Varying an antibody Fv against a HicB-like antitoxin domain

A methionine in a surface loop is the landmark of this site on a HicB-like antitoxin domain-containing protein from Bacillota. Nearby lie a short strand and helices that mix charged and hydrophobic side chains.

Target sequence: MKYNYYVEIIDINGHDRFIFRLPKELKVVEIFLNSDIQSEEIANRVLDYCTKVQNGMLEEDIINGNNCRVSIKPDYVQIQDRYAEDNDIVTIETSELMLLIDAFVLEKKKFIASNSAKK

Starting Fv: VH: QVQLVQSGAEVKKPGSSVKVSCKASGGTFNDYAYSWVRQAPGQGLEYLGYIVPKSGKTNYNEKFKGRVTITADKSTSTAYMELSSLRSEDTAVYYCARYNTLRDDTGNAFDVWGQGTMVTVSS VL: DVVMTQSPLSLPVTLGQPASISCRSSQSELPLYLRLYLNWFQQRPGQSPRRLIYKASNRASGVPDRFSGSGSGTDFTLKISRVEAEDVGVYYCMQALKLPFTFGQGTKLEIK

Predicted complex (target, then binder):
Amino acid sequence: MKYNYYVEIIDINGHDRFIFRLPKELKVVEIFLNSDIQSEEIANRVLDYCTKVQNGMLEEDIINGNNCRVSIKPDYVQIQDRYAEDNDIVTIETSELMLLIDAFVLEKKKFIASNSAKK
Amino acid sequence: QVQLVQSGAEVKKPGSSVKVSCKASGGTFNDYAYSWVRQAPGQGLEYLGYIVPKSGKTNYNEKFKGRVTITADKSTSTAYMELSSLRSEDTAVYYCARYNTLRDDTGNAFDVWGQGTMVTVSS
Amino acid sequence: DVVMTQSPLSLPVTLGQPASISCRSSQSELPLYLRLYLNWFQQRPGQSPRRLIYKASNRASGVPDRFSGSGSGTDFTLKISRVEAEDVGVYYCMQALKLPFTFGQGTKLEIK
């Protein structure tokens, strides 16, 4: 994995909130993960989409999440936060995005399991 | 009901070619990739490659050194696999199988298989 | 190429007893999402392969609930809770993450 990440857990009124953090240059990717990857099922669909595009089984395509527009190509993904003022597009290697999605799901599962044990 | 129906058994001489057909019915031909897998007598399964009829995209297992050609005819909903420069070790049952390329349906590799086509290579 | 290694290769089982088949990827660096592309197939004598399990743990339509799949990372398992006579055949795992797709060697299940 080329890009570092860390998990930030914020207490809001006695309730822990999970935040996945990336380097500044990947802020739009961070928004995509936290805002648009809302379930493991959604993560799995995006991962499968990337794999099919990489394997040539599915044509390059654009998907829209809650916040981001995502353009998936075999070698790289372009991500735009549709609500950002400057419309900047962040580019990340397709394989690296897939690793980050996988890491996000893993860390989210750990958080959910830890939170259930406290309650 | 989705079916993959393959052409009949073939007996071939070394150095010749064979072309096996795989006709799809009961589904949307362009929503799938069509893959070929072979099985030598008493042996395991071996992947040959695929075609995506919608785009014409193909991929081949390098093990076959360009001897495999996979094609499709959208008008007849039929995929084909041609293996050239046949050797005795190419004696096998050849299967077609489909892979779901729909973006909303994950993990559907080889959900339907053809009945198999026996290819015997002997002098 | 990703090598998938099955164990055991021969599995004699008494009717009504459980059976377990292991499948392992040769490469430990493979992504955790390999589980999405880990499939199990059954081939009864004289028949085409039939998909049993996809995405490591999902039963295909029409597959009895005595079949289950599990695993993550590079290690996967197919289990049959109570072996029946119709379960005789060869079982293959397959990875469909990286081209070329690759199968395990197969596990021949027999009634002893």

All structures and outcomes here are computed from a structural model, so they are plausible predictions that no measurement has confirmed. Heavy- and light-chain residues carry the prefixes H: and L:, target residues have none, and numbering runs sequentially along each chain.

At the start, the heavy chain surrounds the methionine, M57, and CDR-H3 reaches Y49, K52 and D61. CDR-L1 lies against the helical residues N44, L47 and D102. Each design is made from the current lead, initially the starting Fv.

1. H:V52→W, in CDR-H2, ranks about level with the start and is set aside. Valine rests on M57, while tryptophan spreads from G56 to E59. Backbone hydrogen bonds from H:N100 to K52 and from L:Y33 to D102 disappear, possibly offsetting the wider coverage.

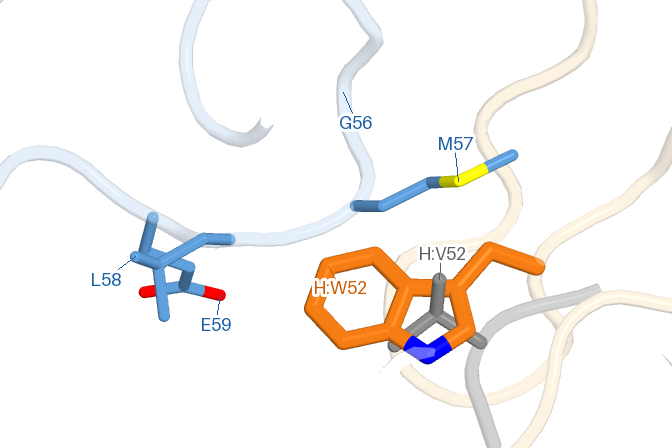
H:V52→W beside G56, M57, L58 and E59, with the old side chain gray, the new one orange and target residues blue. In every panel, a dashed line is a polar contact in that particular model; the text follows the consensus of the predictions, so the two can differ.

2. H:N100→S, in CDR-H3, ranks higher and becomes the current lead. The asparagine's backbone hydrogen bonds to K52, which serine only grazes, but H:D104 gains a hydrogen bond to Y49. The benefit may be indirect, with the smaller side chain letting the loop settle differently.

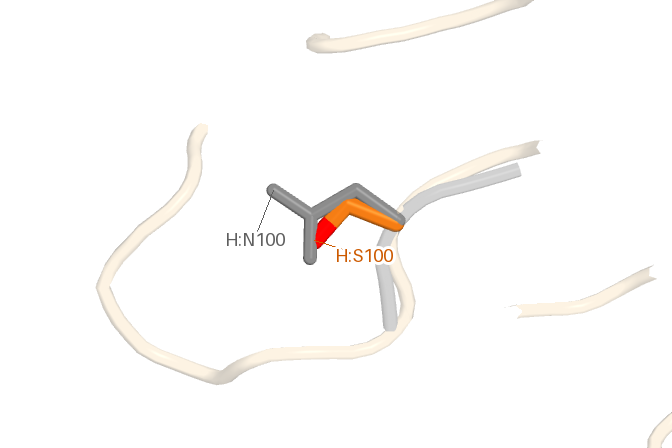
A close view of H:N100→S.

3. H:T101→Y leaves the ranking essentially unchanged and is not kept. Threonine touches M57; tyrosine also reaches L58 and K52, bonding to the latter through its backbone. H:N108 bonds to K52 too, but H:R103, H:D104 and H:D105 lose hydrogen bonds, suggesting an even trade within CDR-H3.

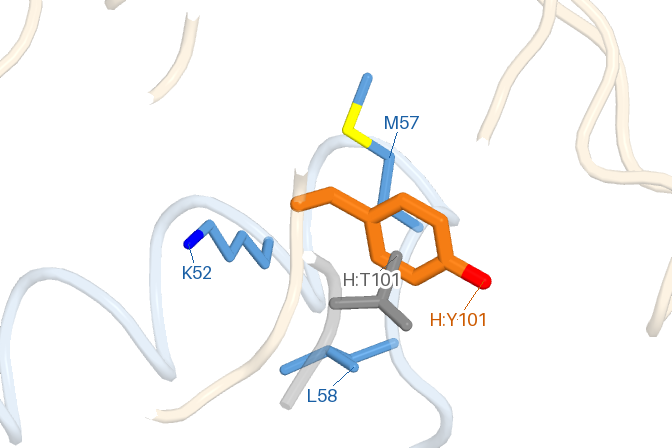
H:T101→Y with K52, M57 and L58.

4. L:Y33→K/L:L36→F, in CDR-L1, ranks lower than the current lead. Lysine keeps L47 and hydrogen bonds to T51, but gives up tyrosine's contacts with M98 and D102. Phenylalanine retains N44 and loses L47. Either change could loosen the loop's fit against the helices.

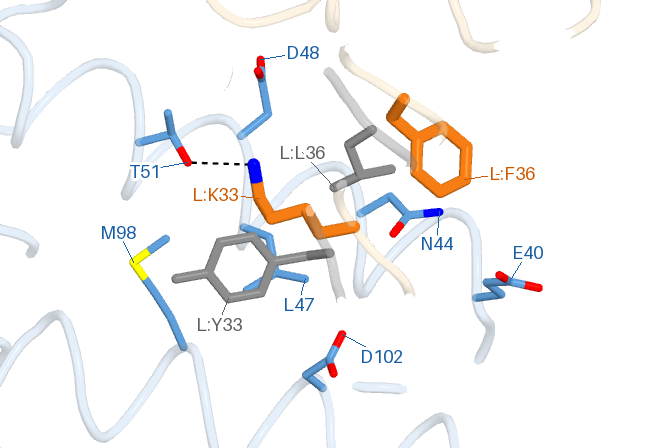
L:Y33→K/L:L36→F among N44, L47, T51, M98 and D102.

5. With H:A33→Y/H:Y50→H, the design ranks far lower. The new CDR-H1 tyrosine presses on M57, which alanine hardly reaches. In CDR-H2, histidine keeps M57 but loses the hydrogen bond to the N55 backbone, and the H:D104 bond to Y49 also goes. Crowding or added polarity around the methionine could be responsible.

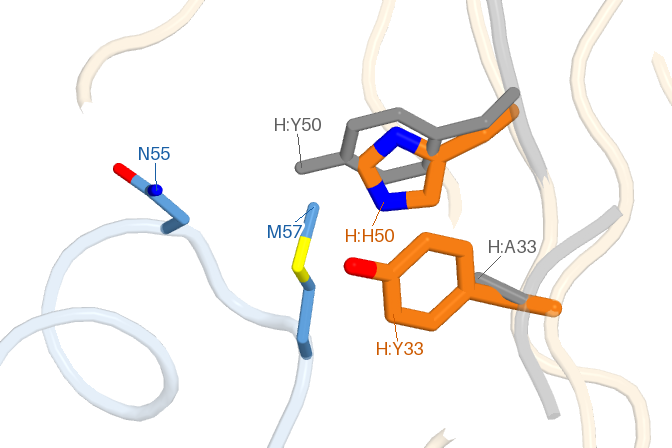
H:A33→Y/H:Y50→H beside N55 and M57.

6. H:T101→N/H:G107→T ranks lower. Asparagine exchanges M57 packing for a backbone hydrogen bond to K52, and the threonine replacing glycine near D48 finds no lasting partner. Although H:L102 and H:N108 gain contacts, H:R103 lets go of Y49 and I62, and H:D104 of Y49, suggesting that CDR-H3 shifts.

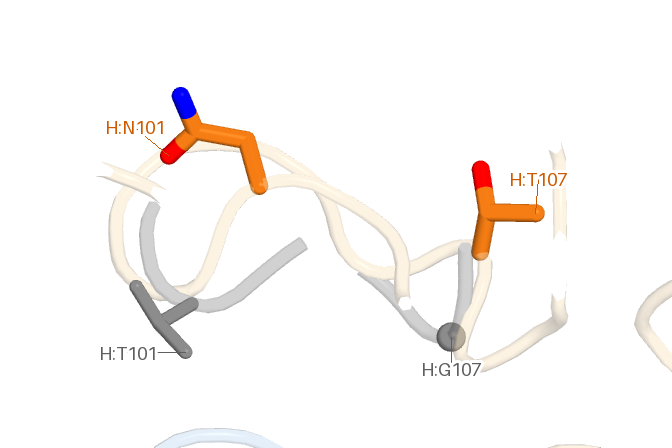
H:T101→N/H:G107→T, with the earlier binder overlaid on the new pose.

7. H:V52→M/H:T106→Y ranks alongside the current lead, which stays. Methionine meets M57 as valine does. Tyrosine keeps threonine's contacts with N44 and D48, adds R45 and hydrogen bonds to E41. Meanwhile H:T101 leaves M57 and H:R103 loses its bond to I62, perhaps cancelling the gain.

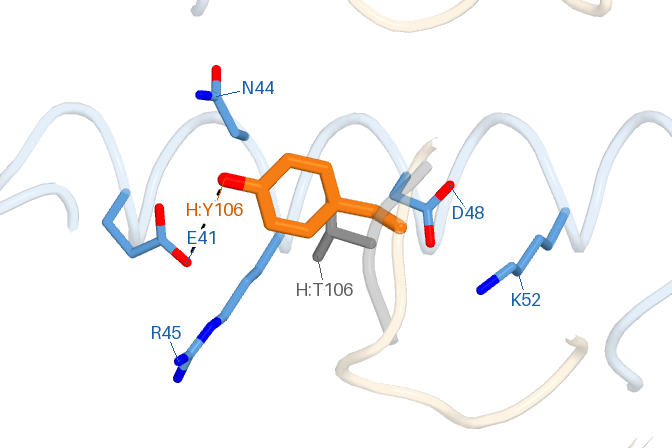
H:T106→Y with E41, N44, R45 and D48.

8. The pair H:T101→N/L:L36→M ranks lower. Asparagine gives up M57 and only brushes K52, while methionine holds N44 but not L47. H:R103 and H:D104 lose the same contacts as in design 6, which casts suspicion on the shared asparagine, though it is never tested alone.

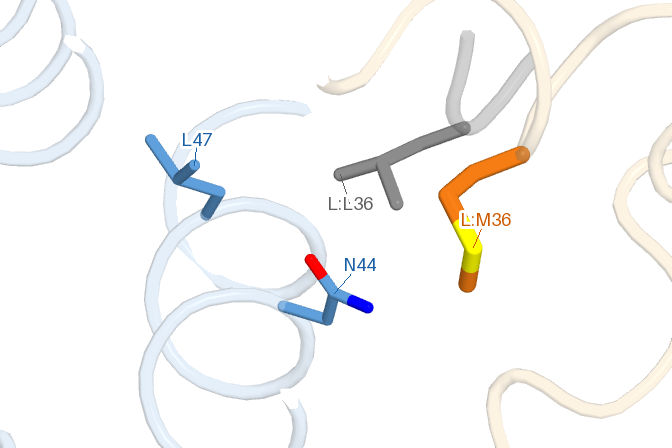
L:L36→M beside N44 and L47.

9. A lower rank follows H:K57→L/H:T106→S. Leucine lies against G56 as lysine does, but without the positive charge. Serine, lacking threonine's methyl group, keeps D48 and loses N44. The L:Y33 backbone bond to D102 also disappears, and the cost cannot be assigned to either change.

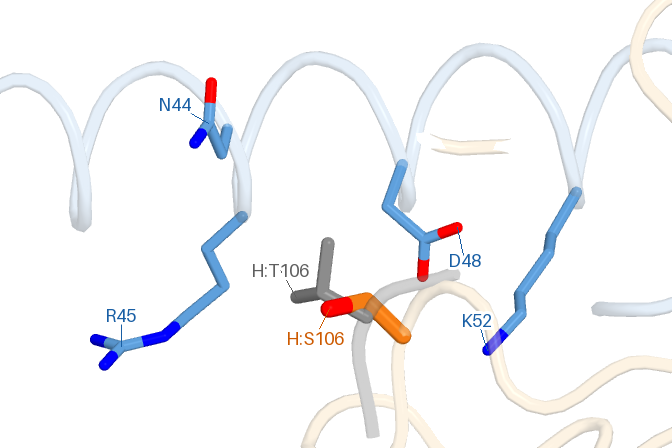
H:T106→S with N44, R45, D48 and K52.

10. H:G107→D ranks lower. Glycine skims D48, aspartate makes no stable contact, and neighbouring residues actually gain interactions, so the contacts do not explain the result. CDR-H3 may need glycine's small size or backbone freedom here, which would also fit design 6.

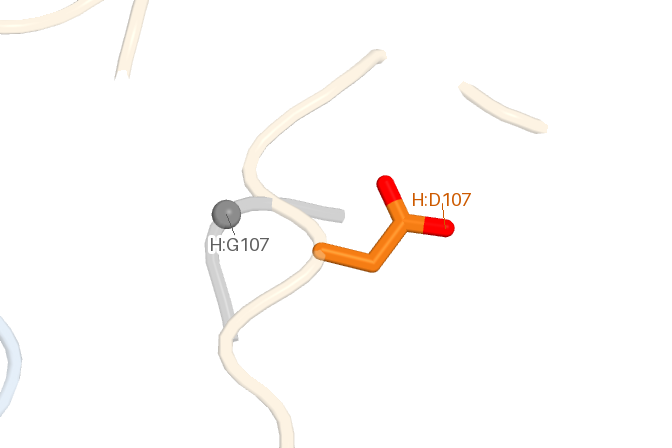
H:G107→D, with the earlier binder overlaid on the new pose.

11. L:Y33→L/L:L36→I ranks higher, and both changes carry forward. Leucine gives up tyrosine's packing against M98 and D102 but keeps L47 and the backbone bond to D102. Isoleucine holds both N44 and L47. L:P31 now reaches D102 and L106, and L:L32 meets E40, although L:R35 loses its salt bridge there. Less bulk may let CDR-L1 seat more closely.

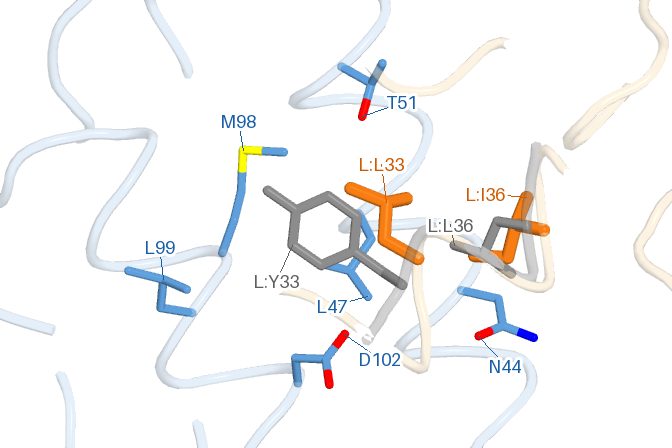
L:Y33→L/L:L36→I among N44, L47, M98 and D102.

12. H:T106→R/L:L30→N ranks lower than the new lead. Arginine keeps D48 and forms a salt bridge with E41, but brings its charge close to R45. Asparagine replaces leucine's packing against M98, L99 and D102 with a hydrogen bond to D102, and L:P31 and L:L32 lose contacts. Repulsion and lost hydrophobic packing are both plausible causes.

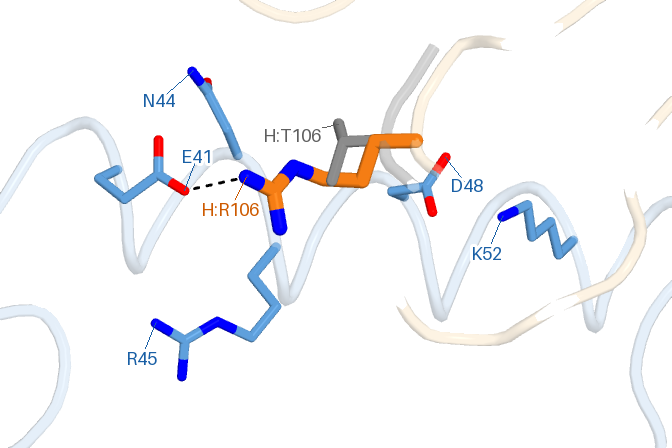
H:T106→R with E41, N44, R45 and D48.

13. With H:D105→N/L:P31→E, the design ranks lower. Asparagine preserves the backbone bond to K52. Glutamate loses proline's packing against D102 and L106, while L:E29 leaves L99 and L:L33 loses its bond to D102. Replacing a rigid proline with an acid near D102 may unsettle CDR-L1, though the heavy-chain change could contribute.

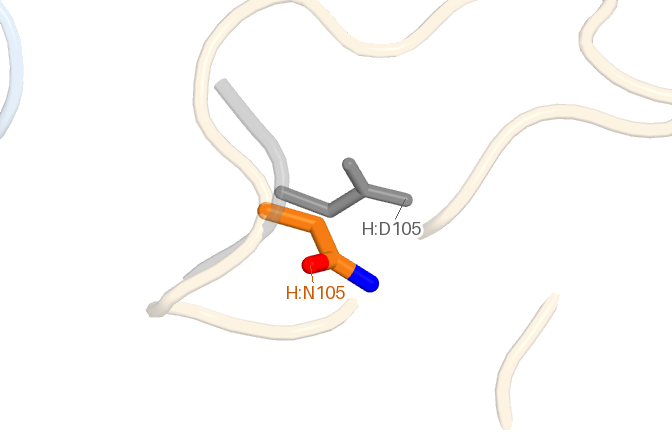
A close view of H:D105→N.

14. H:T106→I/L:R35→S makes no clear difference to the ranking and is dropped. Isoleucine, branched like threonine, keeps D48 and adds R45. L:R35 has no persistent target contact in the current lead, and neither does serine, which may explain why the charge can go.

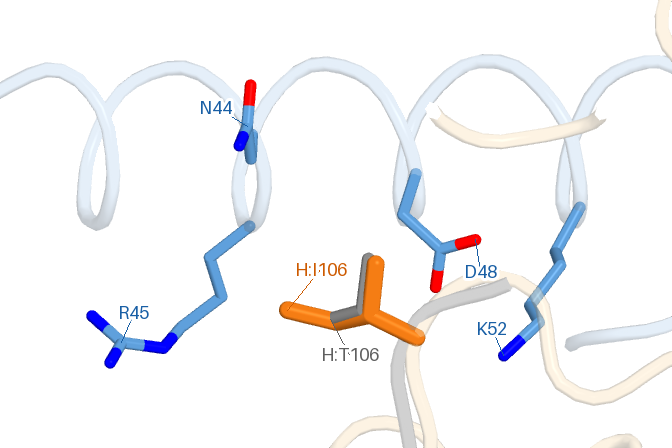
H:T106→I with N44, R45, D48 and K52.

15. H:S55→Y/L:L33→T ranks higher and takes over as the current lead. Serine in CDR-H2 scarcely reaches G56 and E59, whereas tyrosine lies along M57, L58 and E59. Threonine keeps L47 and the backbone bond to D102, and its hydroxyl also bonds to D102. H:R103 gains a bond to Y49, while H:G107 loses one to D48 and L:P31 leaves L106. Either change, or both, could supply the benefit.

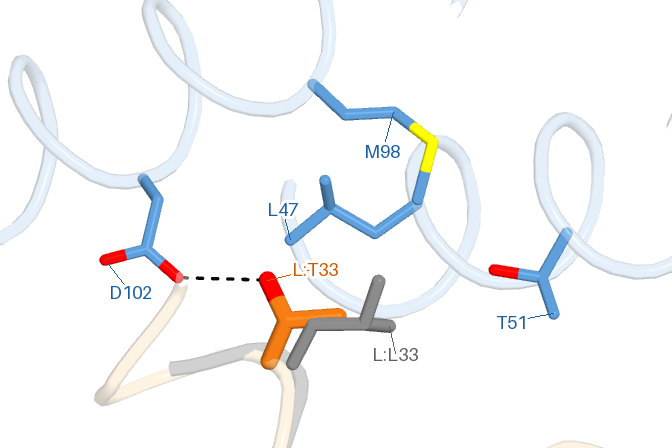
L:L33→T with L47, T51, M98 and D102.

16. L:L99→N, in CDR-L3, ranks about the same and is not adopted. Leucine's packing against N55 becomes a hydrogen bond, and L:P31 regains L106. N55 appears to accept a nonpolar or a polar partner.

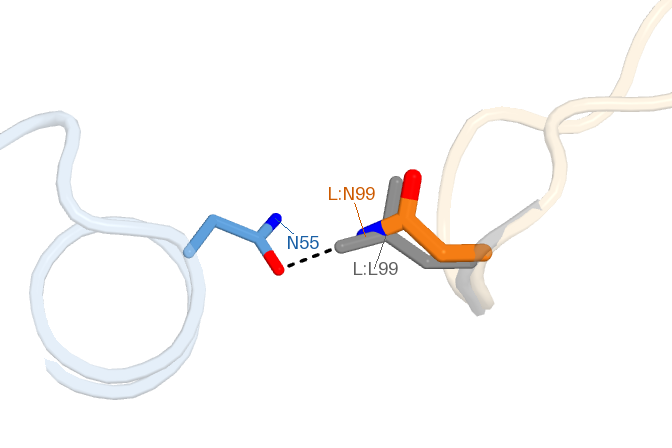
L:L99→N beside N55.

17. H:Y50→F roughly ties with the current lead, so tyrosine stays. Removing the hydroxyl ends the bond to the N55 backbone, but the ring rests against N55 and M57. L:F101 also meets M57, while H:R103 loses its bond to Y49. The hydroxyl seems dispensable, so its loss alone is unlikely to explain design 5.

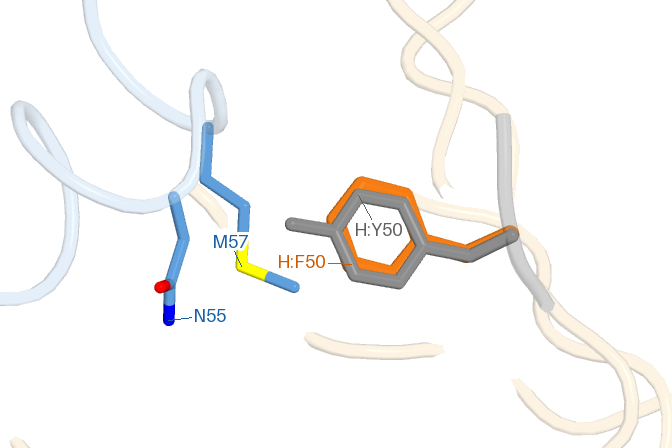
H:Y50→F beside N55 and M57.

Design 15 is the best overall. It carries H:S55→Y/H:N100→S/L:Y33→T/L:L36→I, ranks far higher than the start and has a confidently predicted interface.

Final Fv: VH: QVQLVQSGAEVKKPGSSVKVSCKASGGTFNDYAYSWVRQAPGQGLEYLGYIVPKYGKTNYNEKFKGRVTITADKSTSTAYMELSSLRSEDTAVYYCARYSTLRDDTGNAFDVWGQGTMVTVSS VL: DVVMTQSPLSLPVTLGQPASISCRSSQSELPLTLRIYLNWFQQRPGQSPRRLIYKASNRASGVPDRFSGSGSGTDFTLKISRVEAEDVGVYYCMQALKLPFTFGQGTKLEIK

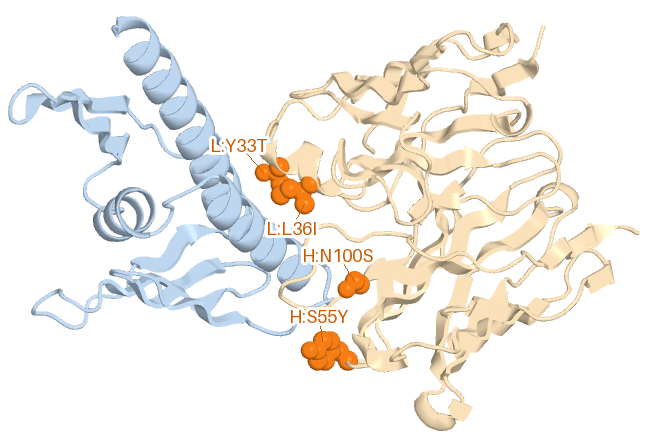
The final complex, with the target pale blue, the binder pale orange and side chains that differ from the start as orange spheres.

Around M57, the predictions favor an aromatic and hydrophobic surround: H:Y50, H:V52, H:Y99 and H:T101, extended along the target loop by H:Y55. Phenylalanine serves about as well at H:50, while extra bulk at H:52 or H:101 brings no evident gain. The combination most clearly to avoid is H:A33→Y/H:Y50→H.

In CDR-H3, they favor serine at H:100 and glycine at H:107, probably for the loop shape these allow. That loop offers its backbone to K52, H:R103 to D61 and I62, and both H:R103 and H:D104 to Y49. Threonine, isoleucine and tyrosine are tolerated at H:106. Designs with serine or arginine there, or asparagine at H:101, rank lower, though each includes another change.

Along the helices, the predictions favor leucine at L:30, proline at L:31, a compact residue such as threonine at L:33, and a branched aliphatic side chain at L:36 that reaches both N44 and L47. These preferences all come from paired changes, as do the cautions against polar replacements at L:30 or L:31 and longer side chains at L:36. In the favored arrangement, L:Y37 hydrogen bonds to D48 and T51, while CDR-L1 presents its backbone to D102 and covers the hydrophobic surface around it.